# Antibody Fv variants against a bacterial DUF2087 domain-containing protein

The target is a bacterial DUF2087 domain-containing protein: MSKTPKIEYYLKDGKIETFPSKRKKIIIVLEYLITKFEMNKKYAEKEINEILNNNHLFDNPLLLRRELIDNKYLSRTSDGKAYWRI

The starting Fv, numbered sequentially along each chain: VH: EVQLVESGGGLVQPGGSLRLSCAASGFTSPPLFENWVRQAPGKGLEWVGEIDNHGNSRTTHYAESVKGRFTISRDDSKNSLYLQMNSLKTEDTAVYYCARDEVVYIDGYGNILGIDPWGQGTTVTVSS VL: DIVMTQTPLSLSVTPGQPASISCKSSQSLDEDGGFIDLNWVLQKPGQSPQRLIYEVSNRSSGVPDRFSGSGSGTDFTLKISRVEAEDVGVYYCMQDEDLLTFGQGTKLEIK

Predicted complex (target, then binder):
Amino acid sequence: MSKTPKIEYYLKDGKIETFPSKRKKIIIVLEYLITKFEMNKKYAEKEINEILNNNHLFDNPLLLRRELIDNKYLSRTSDGKAYWRI
Amino acid sequence: EVQLVESGGGLVQPGGSLRLSCAASGFTSPPLFENWVRQAPGKGLEWVGEIDNHGNSRTTHYAESVKGRFTISRDDSKNSLYLQMNSLKTEDTAVYYCARDEVVYIDGYGNILGIDPWGQGTTVTVSS
Amino acid sequence: DIVMTQTPLSLSVTPGQPASISCKSSQSLDEDGGFIDLNWVLQKPGQSPQRLIYEVSNRSSGVPDRFSGSGSGTDFTLKISRVEAEDVGVYYCMQDEDLLTFGQGTKLEIK
Repeated sequence: MSKTPKIEYYLKDGKIETFPSKRKKIIIVLEYLITKFEMNKKYAEKEINEILNNNHLFDNPLLLRRELIDNKYLSRTSDGKAYWRI
Repeated sequence: EVQLVESGGGLVQPGGSLRLSCAASGFTSPPLFENWVRQAPGKGLEWVGEIDNHGNSRTTHYAESVKGRFTISRDDSKNSLYLQMNSLKTEDTAVYYCARDEVVYIDGYGNILGIDPWGQGTTVTVSS
Repeated sequence: DIVMTQTPLSLSVTPGQPASISCKSSQSLDEDGGFIDLNWVLQKPGQSPQRLIYEVSNRSSGVPDRFSGSGSGTDFTLKISRVEAEDVGVYYCMQDEDLLTFGQGTKLEIK
């Protein structure tokens, strides 16, 4: 088997170019994106957006942030002042 | 070498309950998706349900034929998957397999390659 | 749910001859681009299923190169270039783009 990561189907030059609509494919993208965040670190929303903007090509950090929260890769305070990797 | 081993099958009367276990060994990373699949005598493969473990989720989905009667759960400390079967019917008679998506972690992220491996199966017989 | 339909349901083959199994899905499996989560498994007599092909055409480790998969959209094919006695069993296509579903199975026998 080629061990080419399935994430490569969604990348261009190391950045997410395409965001899929099917559940298991979305998880492939999120599993890649969560590696860009450190465990045991608190982030402001601006910091989250900067990391996401450095790792995707379609100018939609809100989508990616929401997906990471909704799929329980990140958590946040109810007021949105702090985010962390779960 | 990775391995899945089912246990807990047996003979049970209609209306009874049974709990199946699936022990995993040799895996270097936690699973993302785990499945129960069954095969009635002389029949094809039938999906029973899944547990979705991504992001520490424990979201479950079930085939309509078992919804409300079967419950899937996981114990991370034992690296084990469970199927609690309640209100059993004769049509639940089957060999039950656990199967997990093959995941290769590259640079800390999971890449899902499809279902592999499958367990050996455990036989459930629901009969008077 | 995505329905997977296999043909033929039974196949009797002389050793050394080719075999071909068709699998059709009720809806396209390549909507998002990228890869197609269409797999083939073999269940040999008295054994559990084992994966042969994943993502349409990739052979699992240890699977001989006489097995090949192809297809796109709704139409997929598993081919065995030269059937051997060890190839007997039931072949299933399965998709995992959404909730997992299986074809009915194709029983391959030696004539």

All structures and binding outcomes described here come from computation, and none has been measured.

## Light-chain D32E

Light-chain D32E is predicted to be neutral. In CDR-L1, the aspartate lies against target P20 and S21, hydrogen-bonding to S21 and the K22 backbone. The longer glutamate keeps the bonds to S21 and gives up the one to K22 at no apparent cost. The starting Fv remains the parent sequence, the best design so far, on which each mutant is built.

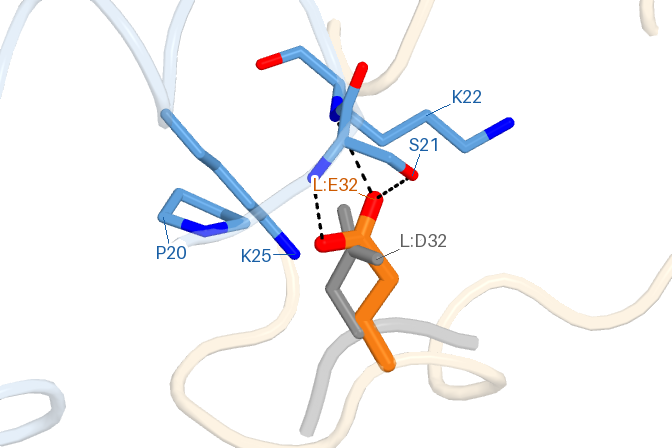
Light-chain D32E, with the old side chain in gray, the new one in orange, and target P20, S21, K22 and K25 in blue. Each close-up shows one of several predicted models, with close polar atoms joined by dashes; only those that persist from model to model count as bonds in the text.

## Heavy-chain G55W and light-chain G34L

The mutant with heavy-chain G55W and light-chain G34L ranks level with the parent sequence. Both glycines only graze the target, whereas the CDR-H2 tryptophan rests on target Y73 and the CDR-L1 leucine on target Y9. Lost contacts elsewhere, including the salt bridge from heavy-chain D52 to target R23, may offset the added packing. Neither replacement is kept.

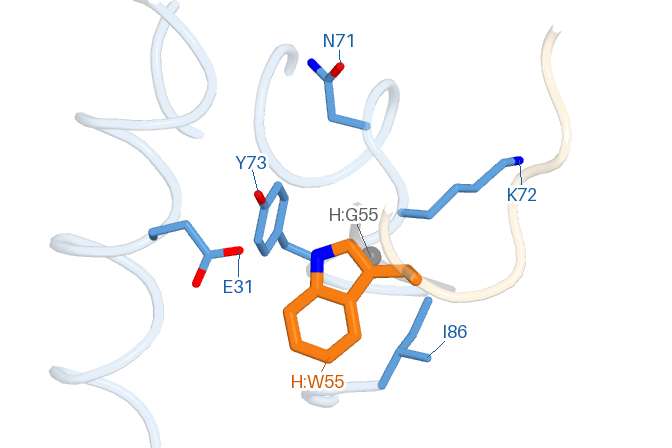
Heavy-chain G55W with target N71, K72 and Y73.

## Light-chain D32L

Light-chain D32L also leaves the ranking unchanged and is set aside. The leucine side chain cannot hydrogen-bond to the target's S21–K22 loop and merely brushes target T18. Neighboring light-chain E31 picks up target P20, the S21 backbone and a salt bridge to K25, so one acid seems able to cover for the other.

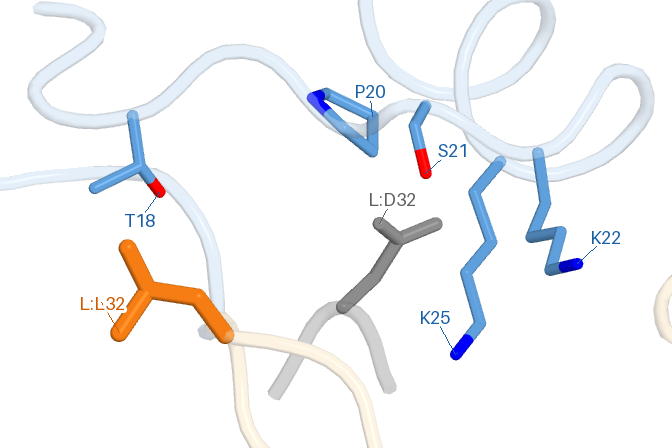
Light-chain D32L with target T18, P20, S21, K22 and K25.

## Light-chain D37L

With light-chain D37L, the design ranks far higher and becomes the parent sequence. Neither side chain at this CDR-L1 position holds a steady contact with the target, so direct contacts do not explain the gain. Elsewhere, heavy-chain I106 and I112 settle against target K3 and K24 respectively, and light-chain E97 forms a main-chain hydrogen bond with target K24, although heavy-chain I112 loses its bond to target K6. Perhaps removing a poorly accommodated charge lets the surrounding loops sit better.

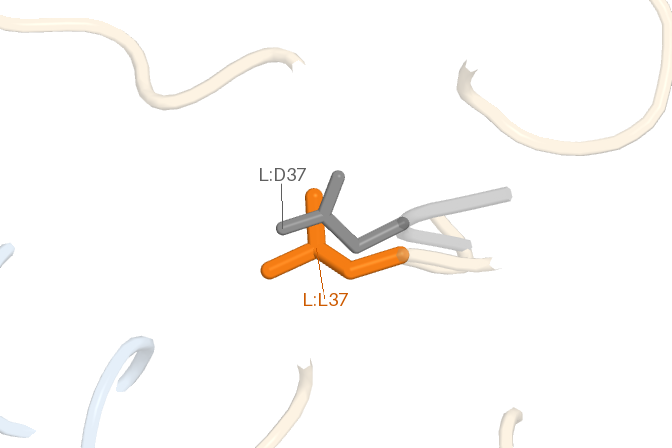
Light-chain D37L, with no target residue near enough to be shown.

## Heavy-chain D52E and light-chain E97D

Combining heavy-chain D52E with light-chain E97D is predicted to be neutral, and the parent sequence stands. Each acid keeps its salt bridge, the first to target R23 and the second to target K25, though the shorter light-chain residue no longer lies along K25. Nearby contacts shift both ways. With charge preserved, a methylene more or less appears tolerable.

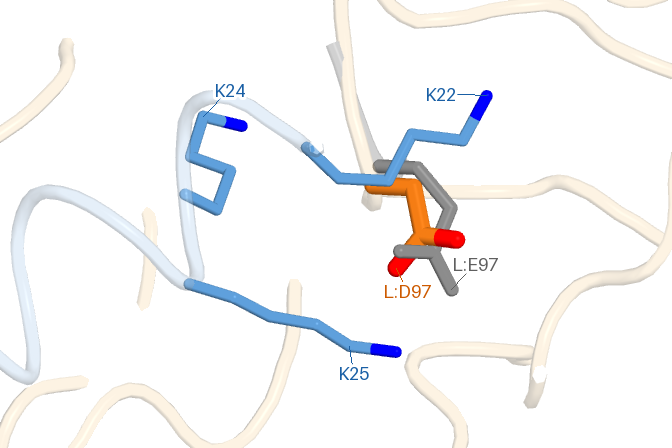
Light-chain E97D with target K22, K24 and K25.

## Heavy-chain D107F

Heavy-chain D107F ranks about the same and is not carried forward. In CDR-H3, phenylalanine turns a glancing contact with target P5 into real packing, as aromatic rings often do with proline. Meanwhile, CDR-H2 loses a hydrogen bond to the backbone of target N71 and a contact with target I86, which may cancel any benefit.

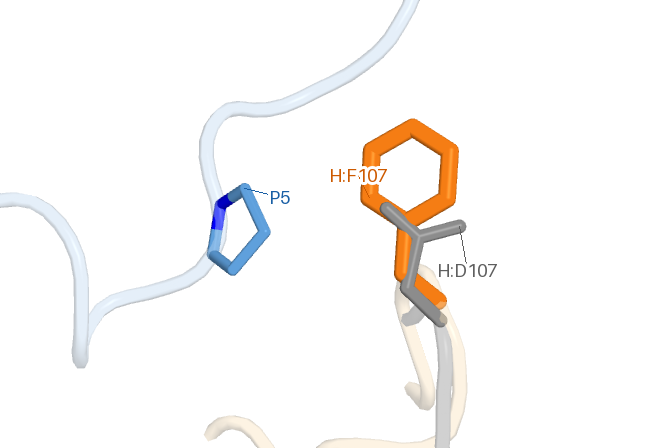
Heavy-chain D107F beside target P5.

## Heavy-chain I112Y and light-chain Q27Y

Heavy-chain I112Y and light-chain Q27Y together make no appreciable difference to the ranking. The heavy-chain tyrosine keeps isoleucine's contact with target K24 and extends to I28, while the light-chain tyrosine loses glutamine's faint contact with target K22. There seems to be room for a larger side chain in CDR-H3, but the parent sequence stays as it is.

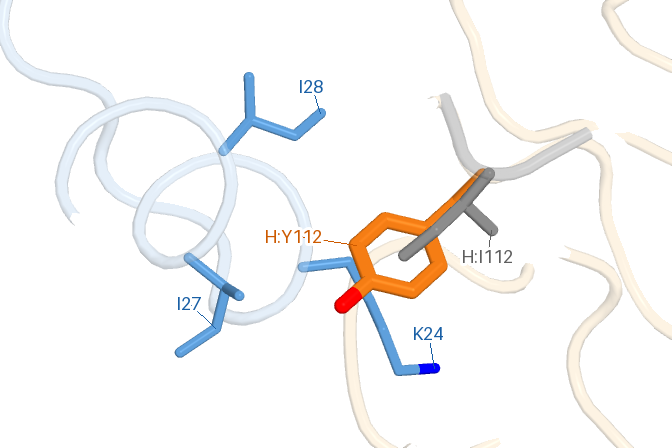
Heavy-chain I112Y with target K24, I27 and I28.

## Heavy-chain D52Y and light-chain E55D

The pair heavy-chain D52Y and light-chain E55D is predicted to be beneficial, and both enter the parent sequence. The CDR-H2 tyrosine trades a salt bridge to target R23 for packing against target I27 and a hydrogen bond to Y73. A ring tipped with a hydroxyl suits such a partly nonpolar patch. The CDR-L2 aspartate simply keeps the salt bridge to target K6.

Heavy-chain I112 also regains its backbone bond to target K6 and reaches I28. The tyrosine makes the larger change in contacts, but this mutant alone cannot separate the two replacements.

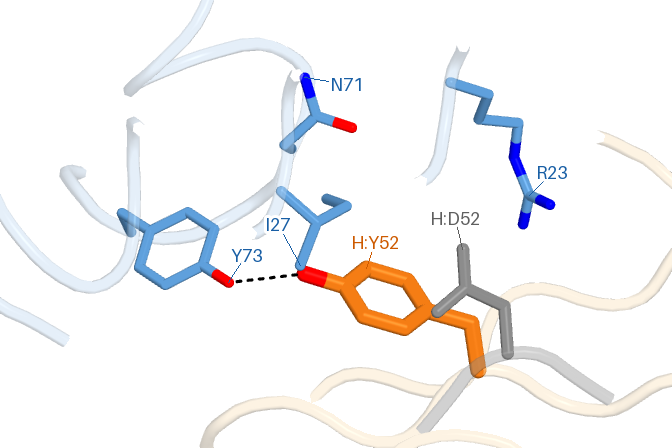
Heavy-chain D52Y with target R23, I27, N71 and Y73.

## Heavy-chain I112A and light-chain E97W

The mutant carrying heavy-chain I112A and light-chain E97W ranks far lower and is dropped. Alanine lacks the reach to cover target K24 and I28, and the backbone bond to target K6 goes too. Tryptophan still lies against target K22 but loses glutamate's salt bridge to K25 and its main-chain bonds with R23 and K24. Both CDR3 loops lose contacts at once, so either replacement, or both, could be responsible.

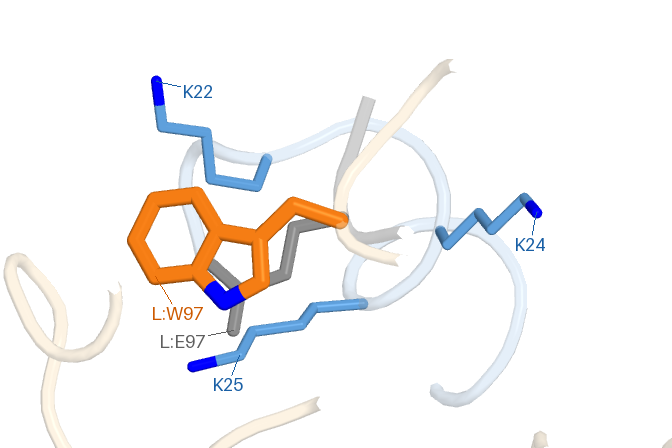
Light-chain E97W with target K22, K24 and K25.

## Heavy-chain L32I and light-chain E31A

Heavy-chain L32I with light-chain E31A is predicted to be deleterious, so neither is kept. The CDR-H1 leucine only skims target I27 and E31, and isoleucine makes no lasting contact. Alanine removes the glutamate's hydrogen bond to target S21 and salt bridge to K22. Losing an acid beside this basic loop is the likelier cause, though it is not tested alone.

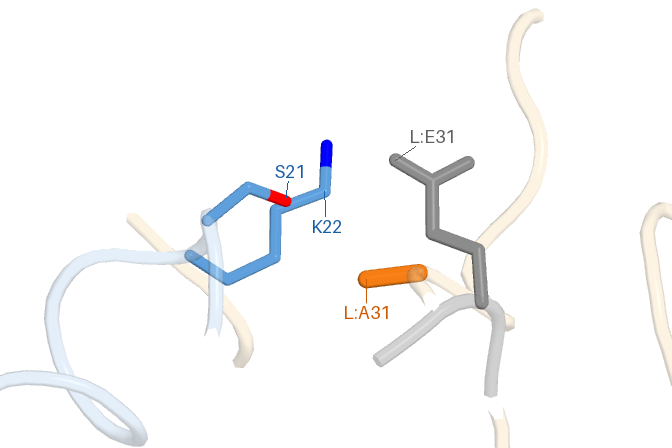
Light-chain E31A with target S21 and K22.

## Heavy-chain I106V and light-chain D55E

Heavy-chain I106V plus light-chain D55E ranks alongside the parent sequence, which is retained. Valine keeps isoleucine's contact with target P5 and adds K3 and T4, while the restored glutamate still pairs with target K6. Either acid seems to serve, which points to heavy-chain D52Y as the source of the earlier gain.

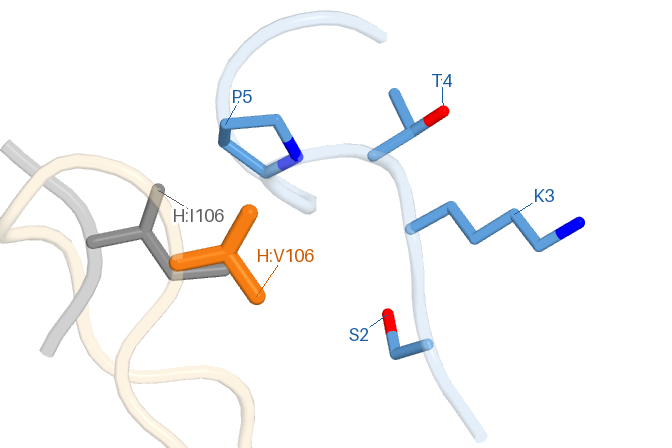
Heavy-chain I106V with target S2, K3, T4 and P5.

## Heavy-chain Y105F and Y109N

The heavy-chain replacements Y105F and Y109N are predicted to be neutral together and are not adopted. Position 105 loses only a marginal contact with target E31. At 109, tyrosine's packing on target Y32 and T35 gives way to an asparagine contact with target I7, suggesting that this part of CDR-H3 does not depend on the ring.

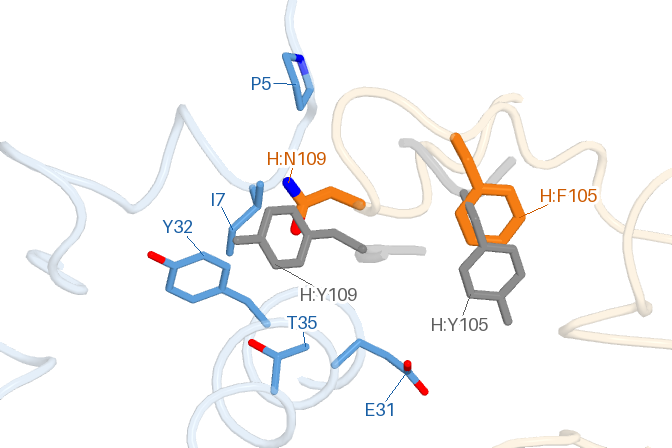
Heavy-chain Y109N and Y105F with target P5, I7, E31, Y32 and T35.

## Light-chain F35W and E97N

With light-chain F35W and E97N, the mutant ranks lower and is discarded. Tryptophan keeps phenylalanine's contacts with target K6, Y9, Y10, K25 and I28, and adds a hydrogen bond to the K6 backbone. Asparagine preserves the main-chain bonds with target R23 and K24 but loses the salt bridge and packing with K25. That lost charge pair is a plausible cause, since the neutral light-chain E97D mutant keeps it and the deleterious E97W mutant does not. A cost from the bulkier ring cannot be excluded.

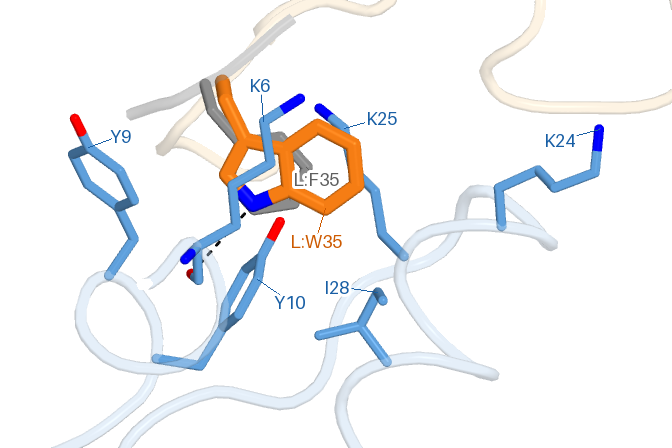
Light-chain F35W with target K6, Y9, Y10, K25 and I28.

## Heavy-chain I106V

On its own, heavy-chain I106V is predicted to be neutral, and isoleucine stays. Both side chains rest on target P5, so the extra methyl group appears dispensable. This also suggests that valine hides no effect of light-chain D55E in the earlier pairing, strengthening the case for heavy-chain Y52.

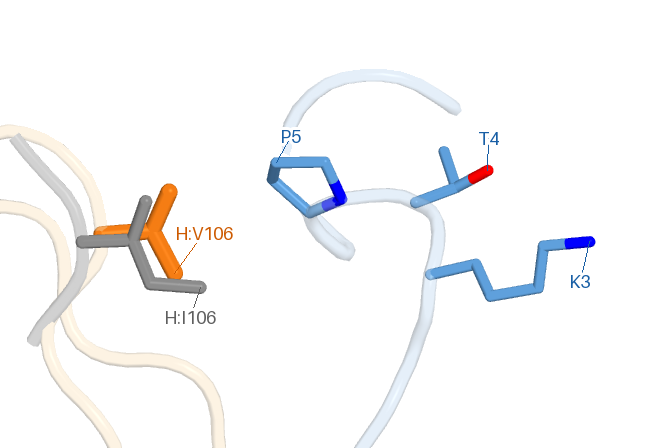
Heavy-chain I106V with target K3, T4 and P5.

## Light-chain F35Y and L37Q

Light-chain F35Y and L37Q leave the rank, and the parent sequence, unchanged. Tyrosine gains a hydrogen bond to target Y10 but loses contact with I28. Glutamine hydrogen-bonds to target K6, which leucine hardly reaches. Since a polar, uncharged residue is tolerated here, the large gain from light-chain D37L probably owes more to removing aspartate than to adding leucine.

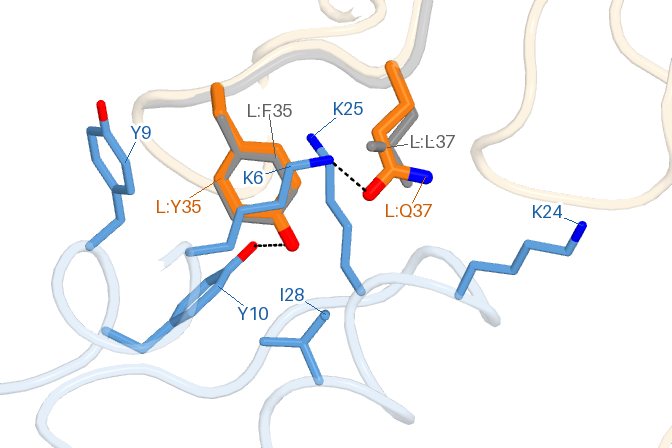
Light-chain F35Y and L37Q with target K6, Y9, Y10, K24, K25 and I28.

## Light-chain F35Y and S60D

Pairing light-chain F35Y with S60D is likewise predicted to be neutral, and neither is retained. Tyrosine again exchanges packing on target I28 for a hydrogen bond to Y10. Neither serine nor aspartate at this CDR-L2 position engages the target steadily, so extra negative charge without a partner seems to offer little.

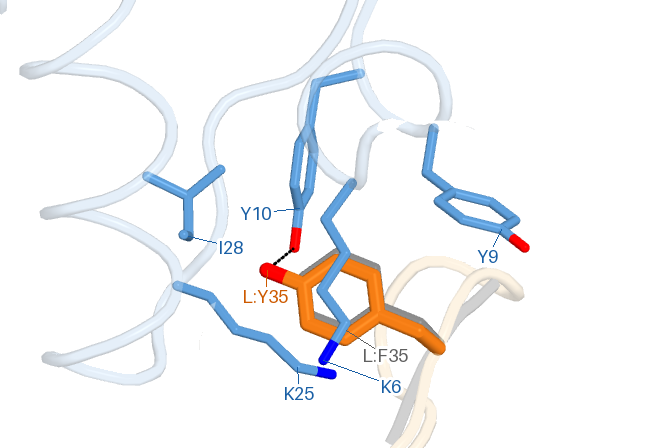
Light-chain F35Y with target K6, Y9, Y10, K25 and I28.

## Heavy-chain N111D

Heavy-chain N111D ranks on a par with the parent sequence and is left out. Like asparagine, aspartate lies against target P5 and hydrogen-bonds to the K6 backbone. It also packs against that lysine but forms no salt bridge, which may be why the charge adds nothing.

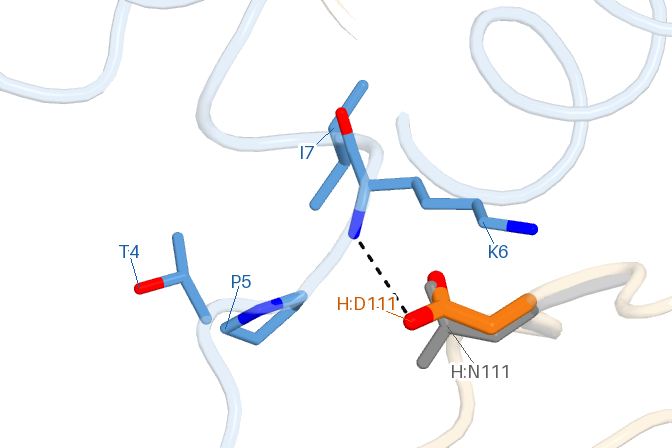
Heavy-chain N111D with target T4, P5, K6 and I7.

## Heavy-chain G110L and light-chain D96N

The mutant with heavy-chain G110L and light-chain D96N ranks higher, and both replacements are carried forward. Where glycine scarcely meets target I28 and E31, leucine packs against both, adding nonpolar cover to the helix. Asparagine turns the CDR-L3 salt bridge with target K24 into a hydrogen bond, while heavy-chain D101 still supplies that lysine with a countercharge. Heavy-chain Y109 also exchanges target T35 for P5. Better packing, less crowding of acids around the lysine, or both could explain the gain.

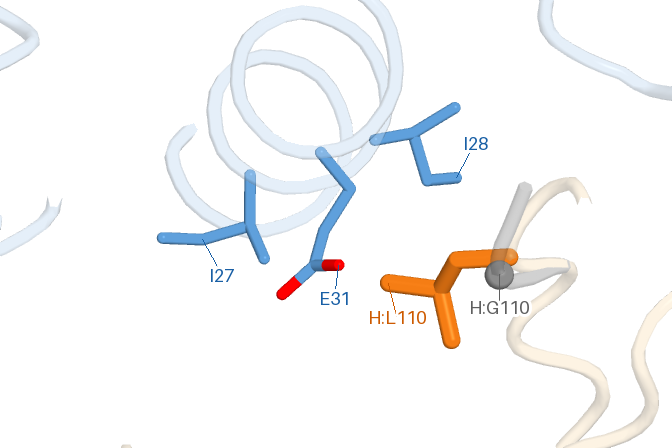
Heavy-chain G110L with target I27, I28 and E31.

## The final design and what the target wants

The best design carries heavy-chain D52Y and G110L with light-chain D37L, E55D and D96N. It ranks far higher than the starting Fv, and its interface is predicted with confidence.

Its sequence is: VH: EVQLVESGGGLVQPGGSLRLSCAASGFTSPPLFENWVRQAPGKGLEWVGEIYNHGNSRTTHYAESVKGRFTISRDDSKNSLYLQMNSLKTEDTAVYYCARDEVVYIDGYLNILGIDPWGQGTTVTVSS VL: DIVMTQTPLSLSVTPGQPASISCKSSQSLDEDGGFILLNWVLQKPGQSPQRLIYDVSNRSSGVPDRFSGSGSGTDFTLKISRVEAEDVGVYYCMQNEDLLTFGQGTKLEIK

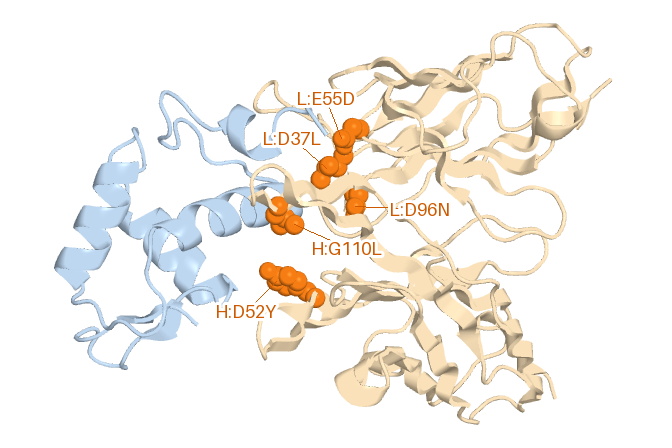
The whole final complex, with the target in pale blue, the binder in pale orange, and side chains that differ from the start as orange spheres.

The predictions favor acids placed directly against the target's basic residues. Light-chain E31, E97 and D55 pair with target K22, K25 and K6 respectively, and heavy-chain E50 and D101 with target R23 and K24. Either acid appears acceptable at light-chain 55 and 97, and an amide serves at light-chain 96. At light-chain 37, the site of the largest gain, they favor an uncharged residue over aspartate.

Between those charges, the predictions favor nonpolar cover for the target's helices. Heavy-chain Y52 sits on target I27 and bonds to Y73, heavy-chain L110 and a bulky residue at heavy-chain 112 cover target I28, and an aromatic ring at light-chain 35 lies among target K6, Y9, Y10 and K25.

The changes to avoid are removing the acids at light-chain 31 and 97 and shrinking heavy-chain 112, though each warning rests on double mutants. Extra bulk at heavy-chain 55 or 107, or added charge without a salt-bridge partner, brings no predicted gain in binding.